Q: A phenylalanine on one of the target's strands sits in the middle of the binding site. What surrounds it?

A: Hydrophobic side chains from nearby helices and loops, bordered by several acidic residues. The target is a Eubacteriales protein of the ribosomal L7Ae/L30e/S12e/Gadd45 family, and a 94-residue minibinder meets it mainly through two helices. All structures and outcomes here are computed predictions, not measurements.

Q: The target sequence is: MGFDAAVQEMTAPKSKAAGIILAADVSPKTEKEICFHAEKCGTPVVHGDFTMDDAKDAVGKRTGIFLVLDAGLYGSITKHISGSRD

The starting binder is: SNSSLVQNQVIALAIALRQLIMNGRKGYSVEEMKEAIIDLLKEFRKIGGLSKEIKEATDEFLKRLESGEIKSKKEIKREAKRFLKRLKEILERQ

The predicted pose of the binder on its target:
């Protein structure tokens, strides 16, 4: 999902944004601006351990911003793709 | 649109599953890996707007995982890769 689309959806009236996952190799500018908007909206952000090329390999689409709209799905994804939280 | 938002969540699920099986959580038993995948798929299955094909693929994979017939991490990874390939094919047709 593109930067503008993610920001538009997070900031929409009655947004159902549950959280964001960022690919490890998004640009520092993209990371900073997404985190700024997410913090303002109260939307959590997790940095994944995967690249945009990993996303392309998995589903044929090179992208680095993943806005999840379901809290249960977001929790499950972050629970299982995070490294050790020890 | 709604379809691009649903598709993004399908992609997020696929990446999560890929990372779980490819980069592996060291220390997971066979049962722990099955439980992690089942948890992920059950939460995914509940989201709105999934196509019939995606729902069916998800249900078939869940059924195999819950059957008790998968005994190794190699088998889990093989089944997960089959599912991911099916998701990719479905997404490419839409």
């Amino acid at each position: 999902m593109g930067f503008d689309a993610a920001v538009q959806e997070m900031t929409a009236p009655k947004s159902k944004a549950a959280g964001i996952i960022l690919a490890a190799d998004v640009s520092p500018k993209t990371e900073k601006e997404i985190c700024f908007h997410a913090e303002k909206c109260g939307t959590p952000v997790v940095h994944g351990d995967f690249t945009m090329d990993d996303a392309k390999d998995a589903v044929g689409k090179r992208t680095g911003i993943f806005l999840v709209l379901d809290a249960g799905l977001y929790g499950s994804i972050t629970k299982h793709i995070s490294g050790s939280r020890d | 649109s709604n379809s691009s938002l649903v598709q993004n969540q399908v992609i997020a699920l696929a990446i999560a599953l890929r990372q779980l099986i490819m980069n592996g959580r060291k220390g997971y038993s066979v049962e722990e890996m099955k439980e992690a995948i089942i948890d992920l798929l059950k939460e995914f299955r509940k989201i709105g707007g999934l196509s019939k094909e995606i729902k069916e693929a998800t249900d078939e994979f869940l059924k195999r995982l819950e059957s008790g017939e998968i005994k190794s991490k190699k088998e889990i990874k093989r089944e997960a890769k089959r599912f991911l390939k099916r998701l990719k094919e479905i997404l490419e047709r839409q």

In the binder's first helix, Leu5 rests against target Glu9 and Leu69. What does Leu5 to Gln do?

A: Predicted affinity falls. Gln5 keeps only Leu69, and binder Asn8 loses its hydrogen bond to the backbone of target Leu67. A polar amide probably makes a poorer partner for Leu69.

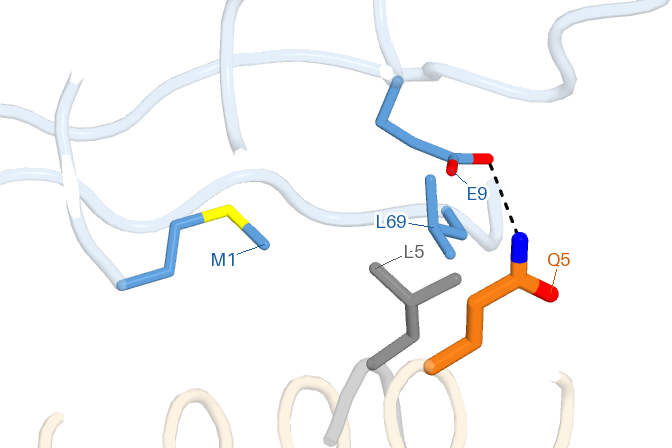
Leu5 to Gln near target Met1, Glu9 and Leu69, with the old side chain gray, the new one orange and target residues blue. Each close-up shows one of several predicted models, with close polar atoms joined by dashes; the text counts only contacts that most of the models share.

Q: Ala14, in the same helix, only grazes target Val59. How about Ala14 to Ile?

A: The mutation is predicted to be harmless, but no help. Ile14 reaches target Ala58 and Val59, while binder Asn8 loses its bond to Leu67, so gain and loss may cancel.

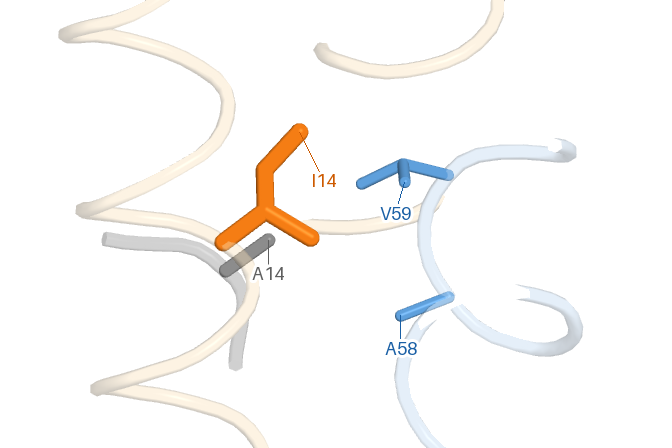
Ala14 to Ile beside target Ala58 and Val59.

Q: Further along, Gln19 hydrogen-bonds to target Asp49 and lies against Phe50. And Gln19 to Lys?

A: Predicted affinity holds steady. Lys19 forms a salt bridge with Asp49 and touches target Ile81, but binder Arg18 gives up its bridge to target Asp54. One ion pair seems to be traded for another.

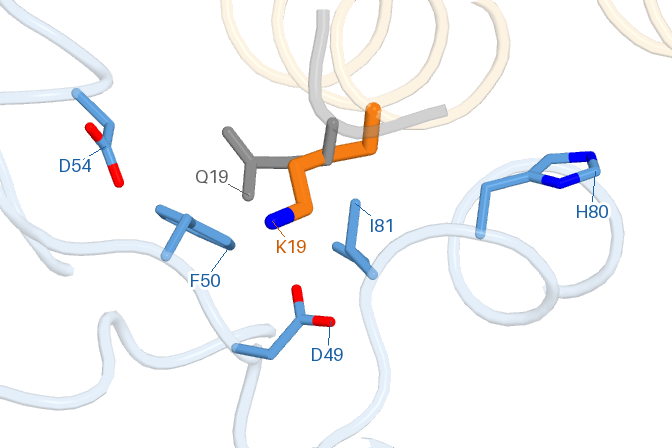
Gln19 to Lys among target Asp49, Phe50, Asp54 and Ile81.

Q: What about Leu5 to Phe, at the contact with target Glu9 and Leu69?

A: It comes out behind the starting design in the prediction. The ring touches Leu69 but not Glu9, which suggests that a larger hydrophobic group cannot stand in for leucine's shape.

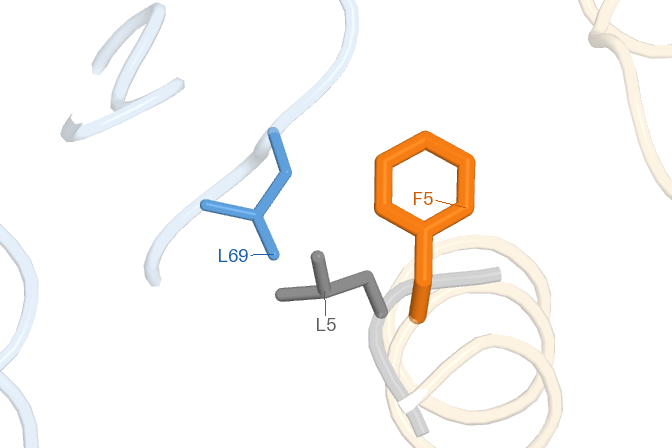
Leu5 to Phe by target Leu69, with the old binder laid onto the new pose.

Q: Lys88, in the binder's fourth helix, leans on target Val59. What follows from Lys88 to Ile?

A: That is computed to be unfavorable. Ile88 merely brushes target Ala58, and binder Asn8 loses its bond to Leu67. Isoleucine probably lacks the reach that lets lysine lay its carbon chain on Val59.

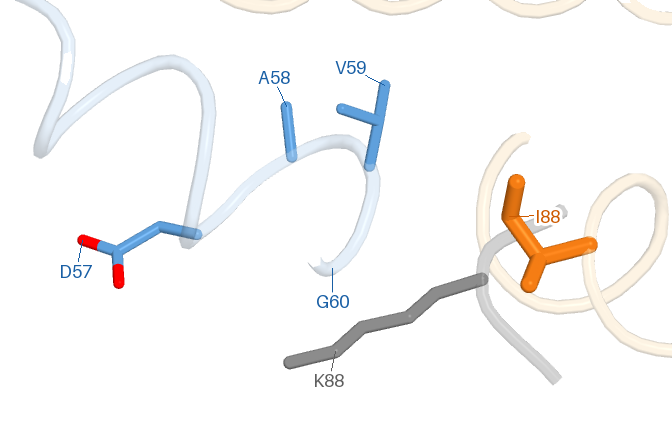
Lys88 to Ile near target Ala58 and Val59.

Q: Arg25, in a binder loop, sits near another positive charge, target Arg85. How does Arg25 to His fare?

A: It comes out level in the prediction. His25 makes no lasting contact with the target, so the repulsion it removes was probably weak.

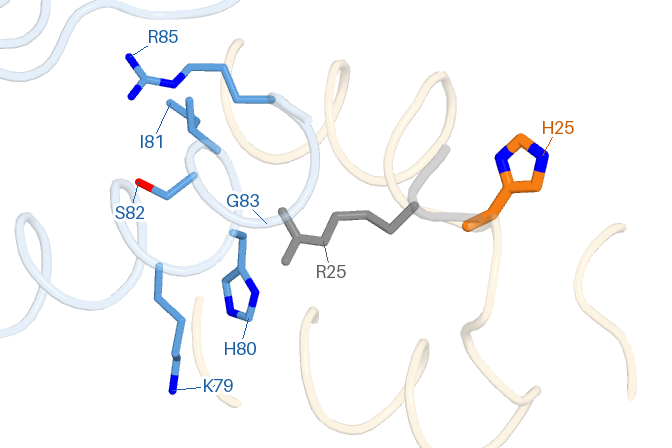
Arg25 to His near target His80 and Arg85.

Q: And Arg25 to Thr, at that same spot by Arg85?

A: Predicted affinity is essentially unchanged. Thr25 has no stable partner either, although binder Tyr28 now touches Arg85. This position seems to matter little.

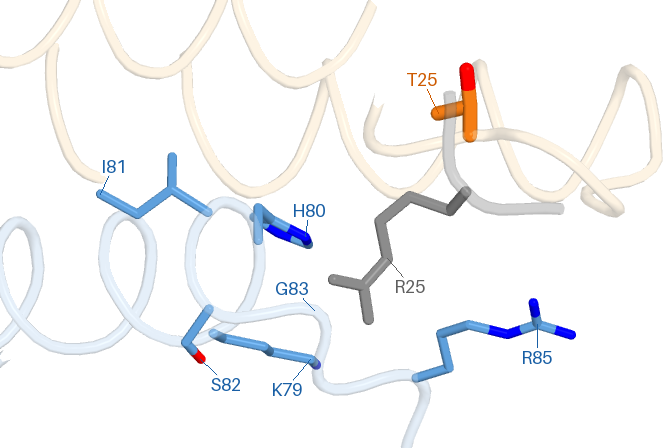
Arg25 to Thr near target His80 and Arg85.

Q: Leu5 to Ile puts an isomer against target Glu9 and Leu69. What happens?

A: The mutation is predicted to be harmful. Ile5 retains Leu69 and loses Glu9. It is about as hydrophobic as leucine, so branching nearer the backbone is the likely problem, both for fit and for the helix.

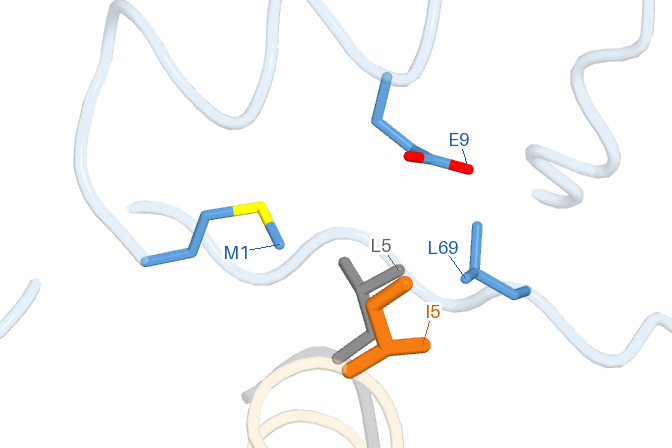
Leu5 to Ile by target Met1, Glu9 and Leu69.

Q: Lys88 to Glu reverses the charge of a residue resting on target Val59. What is the result?

A: Predicted affinity falls sharply. Glu88 only skims target Ala58, Val59 and Gly60. Like isoleucine, it gives up the packing, and its negative charge may also be unwelcome near the target helix carrying Asp54 and Asp57.

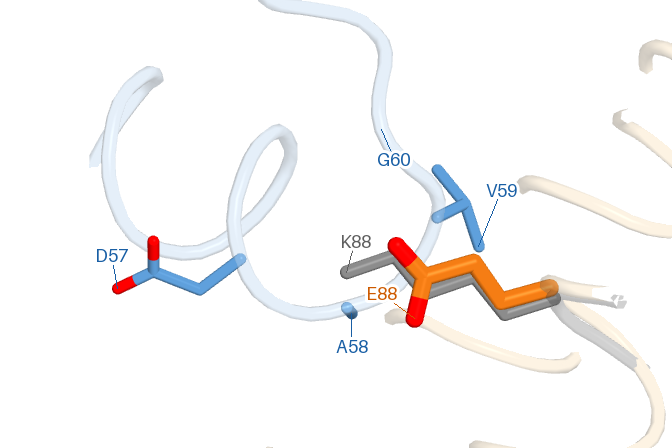
Lys88 to Glu near target Asp57, Ala58, Val59 and Gly60.

Q: In the binder's second helix, Asp39 hydrogen-bonds to target Ser76 and His80. What does Asp39 to Glu do?

A: Predicted affinity rises, and this variant becomes the best design so far. Glu39 exchanges those bonds for a salt bridge with target Lys79, probably because one more carbon brings the charge within reach. Elsewhere, binder Gln19 gains target Ile81, Glu43 gains Leu73, and Asn8 adds a bond to the backbone of Ile65.

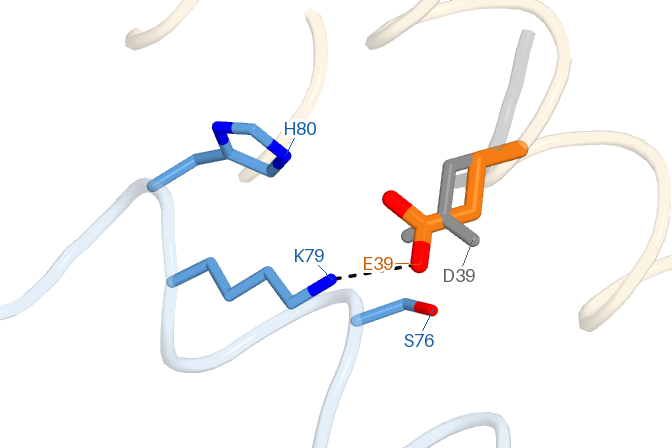
Asp39 to Glu with target Ser76, Lys79 and His80.

Q: With Glu39 carried forward, Asn8 in the first helix touches target Met1 and Phe66 and hydrogen-bonds to the backbone of Ile65 and Leu67. How about Asn8 to Phe?

A: It comes out far behind the best design so far in the prediction. Phe8 keeps only Met1, binder Ala12 leaves target Phe66, and binder Ile47 leaves target Leu73. The ring cannot make those hydrogen bonds, and its bulk may displace the binder.

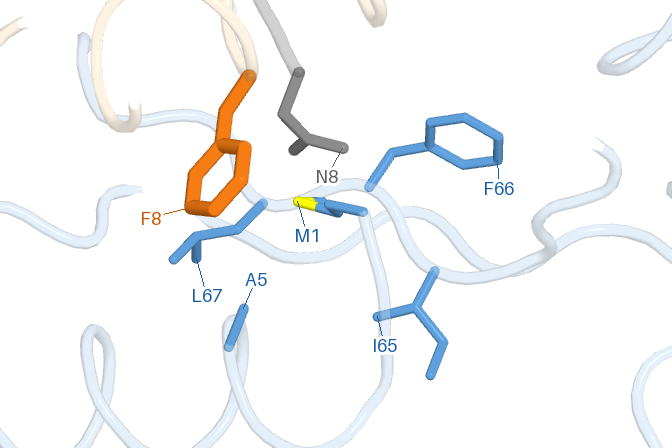
Asn8 to Phe among target Met1, Ile65, Phe66 and Leu67.

Q: And Asn8 to Ala, a small side chain facing Met1 and that same target strand?

A: It is computed to be unfavorable, though less severely. Ala8 has no consistent contact, and binder Ala12 again leaves Phe66. Binder Gln9 picks up a bond to the Leu67 backbone, apparently without making up the loss.

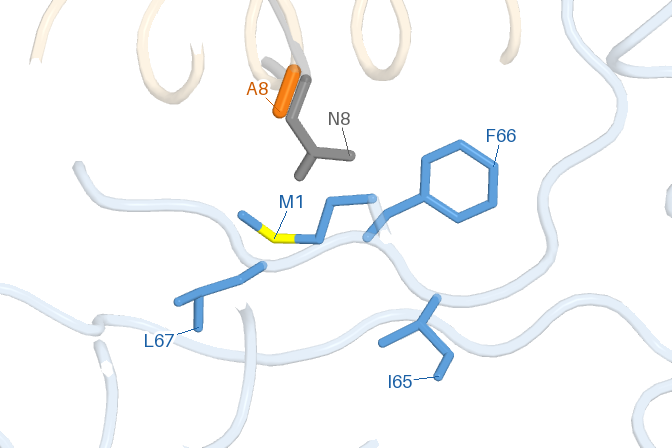
Asn8 to Ala by target Met1, Ile65, Phe66 and Leu67.

Q: Leu40, in the second helix, nestles against target Ser76 and Ile77. What comes of Leu40 to Glu?

A: Predicted affinity falls steeply. The binder can no longer be placed reliably, so the new contacts are unknown. Burying a carboxylate against Ile77 is a plausible cause, since it would shed water without finding an opposite charge.

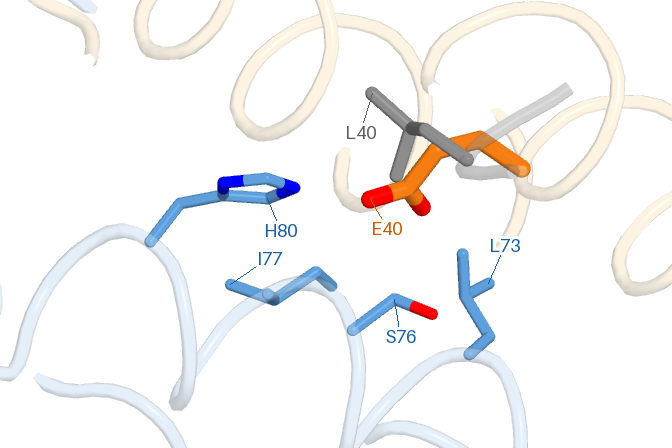
Leu40 to Glu near target Leu73, Ser76, Ile77 and His80.

Q: In the Glu39 design, Leu5 touches target Met1, Glu9 and Leu69. What does Leu5 to Gln do here?

A: It is predicted to be very harmful. Gln5 stays on Leu69 and hydrogen-bonds to Glu9, but loses Met1. An exposed hydrogen bond competes with water and probably cannot repay the lost hydrophobic packing.

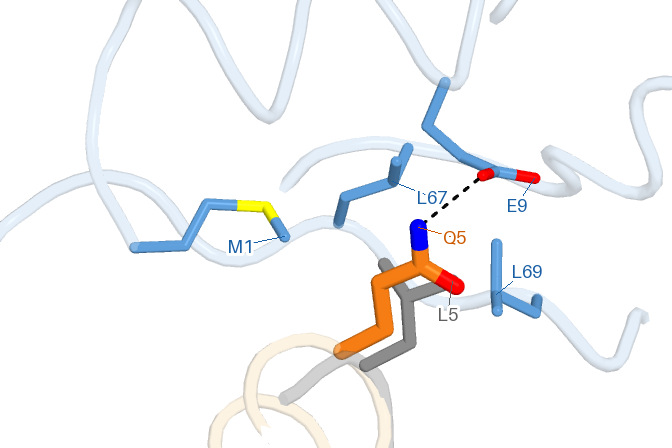
Leu5 to Gln with target Met1, Glu9, Leu67 and Leu69.

Q: Asn8 to Leu keeps roughly the size of the residue touching target Met1, Phe66 and the strand backbone. How does it fare?

A: The computed effect is strongly unfavorable. Leu8 touches only Met1, while binder Ala12 and Ile47 lose target Phe66 and Leu73, just as with phenylalanine. A sizable nonpolar group seems ill suited to the polar edge of this strand.

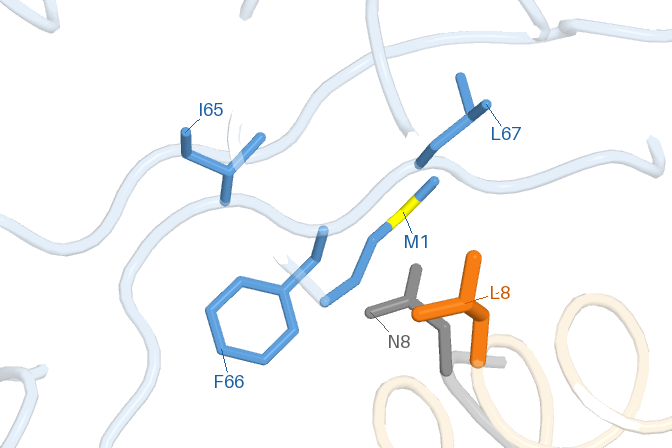
Asn8 to Leu among target Met1, Ile65, Phe66 and Leu67.

Q: Ile11, in the first helix, sits against target Val59 and Phe66. What about Ile11 to Asn?

A: It comes out ahead in the prediction and is kept. Asn11 touches only Val59. Binder Asn8 loses Phe66 and both backbone bonds, while Gln9 gains a bond to the target's Leu67 backbone and Glu39 gains one to His80. The helix may settle differently, but the contacts do not clearly explain the improvement.

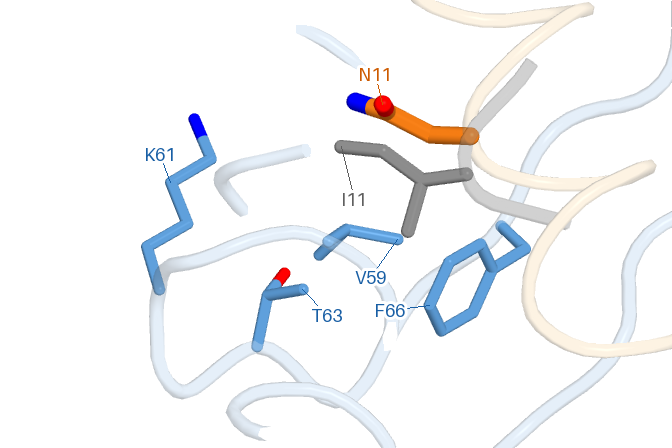
Ile11 to Asn near target Val59, Lys61, Thr63 and Phe66.

Q: Which design is best overall?

A: The one combining Asp39 to Glu with Ile11 to Asn. It comes out far ahead of the start in the prediction, with a confidently modelled interface.

Its sequence is: SNSSLVQNQVNALAIALRQLIMNGRKGYSVEEMKEAIIELLKEFRKIGGLSKEIKEATDEFLKRLESGEIKSKKEIKREAKRFLKRLKEILERQ

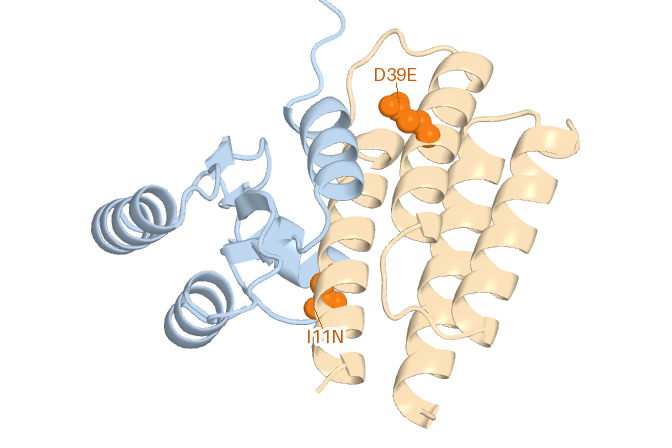
The final complex, with the target pale blue, the binder pale orange and the side chains that differ from the start as orange spheres.

Q: What does this target want from a binder?

A: The predictions favor a hydrophobic center with polar partners around it. Binder Leu40 covers target Ile77, and Leu5 meets Leu69, where leucine outperforms glutamine, phenylalanine and isoleucine. Binder Ile15 on target Phe50 and Phe66, and Phe44 and Ile47 on Leu73, extend the modelled core, though no variant tests them.

Around it, they favor glutamate at binder position 39 to reach target Lys79, and asparagine over isoleucine at 11. Binder Gln9 bonds to the backbone of target Leu67 and Leu69, Arg18 pairs with Asp54 and Asp57, and either glutamine or lysine at 19 serves Asp49. Asn8 and Lys88 outperform their replacements, although Asn8 ends up without its backbone bonds and Lys88 is not among the final contacts. Binder positions 14 and 25 tolerate the mutations tried.

The predictions most strongly disfavor an acid at binder position 40 or 88, glutamine at 5, and a large hydrophobic side chain at 8.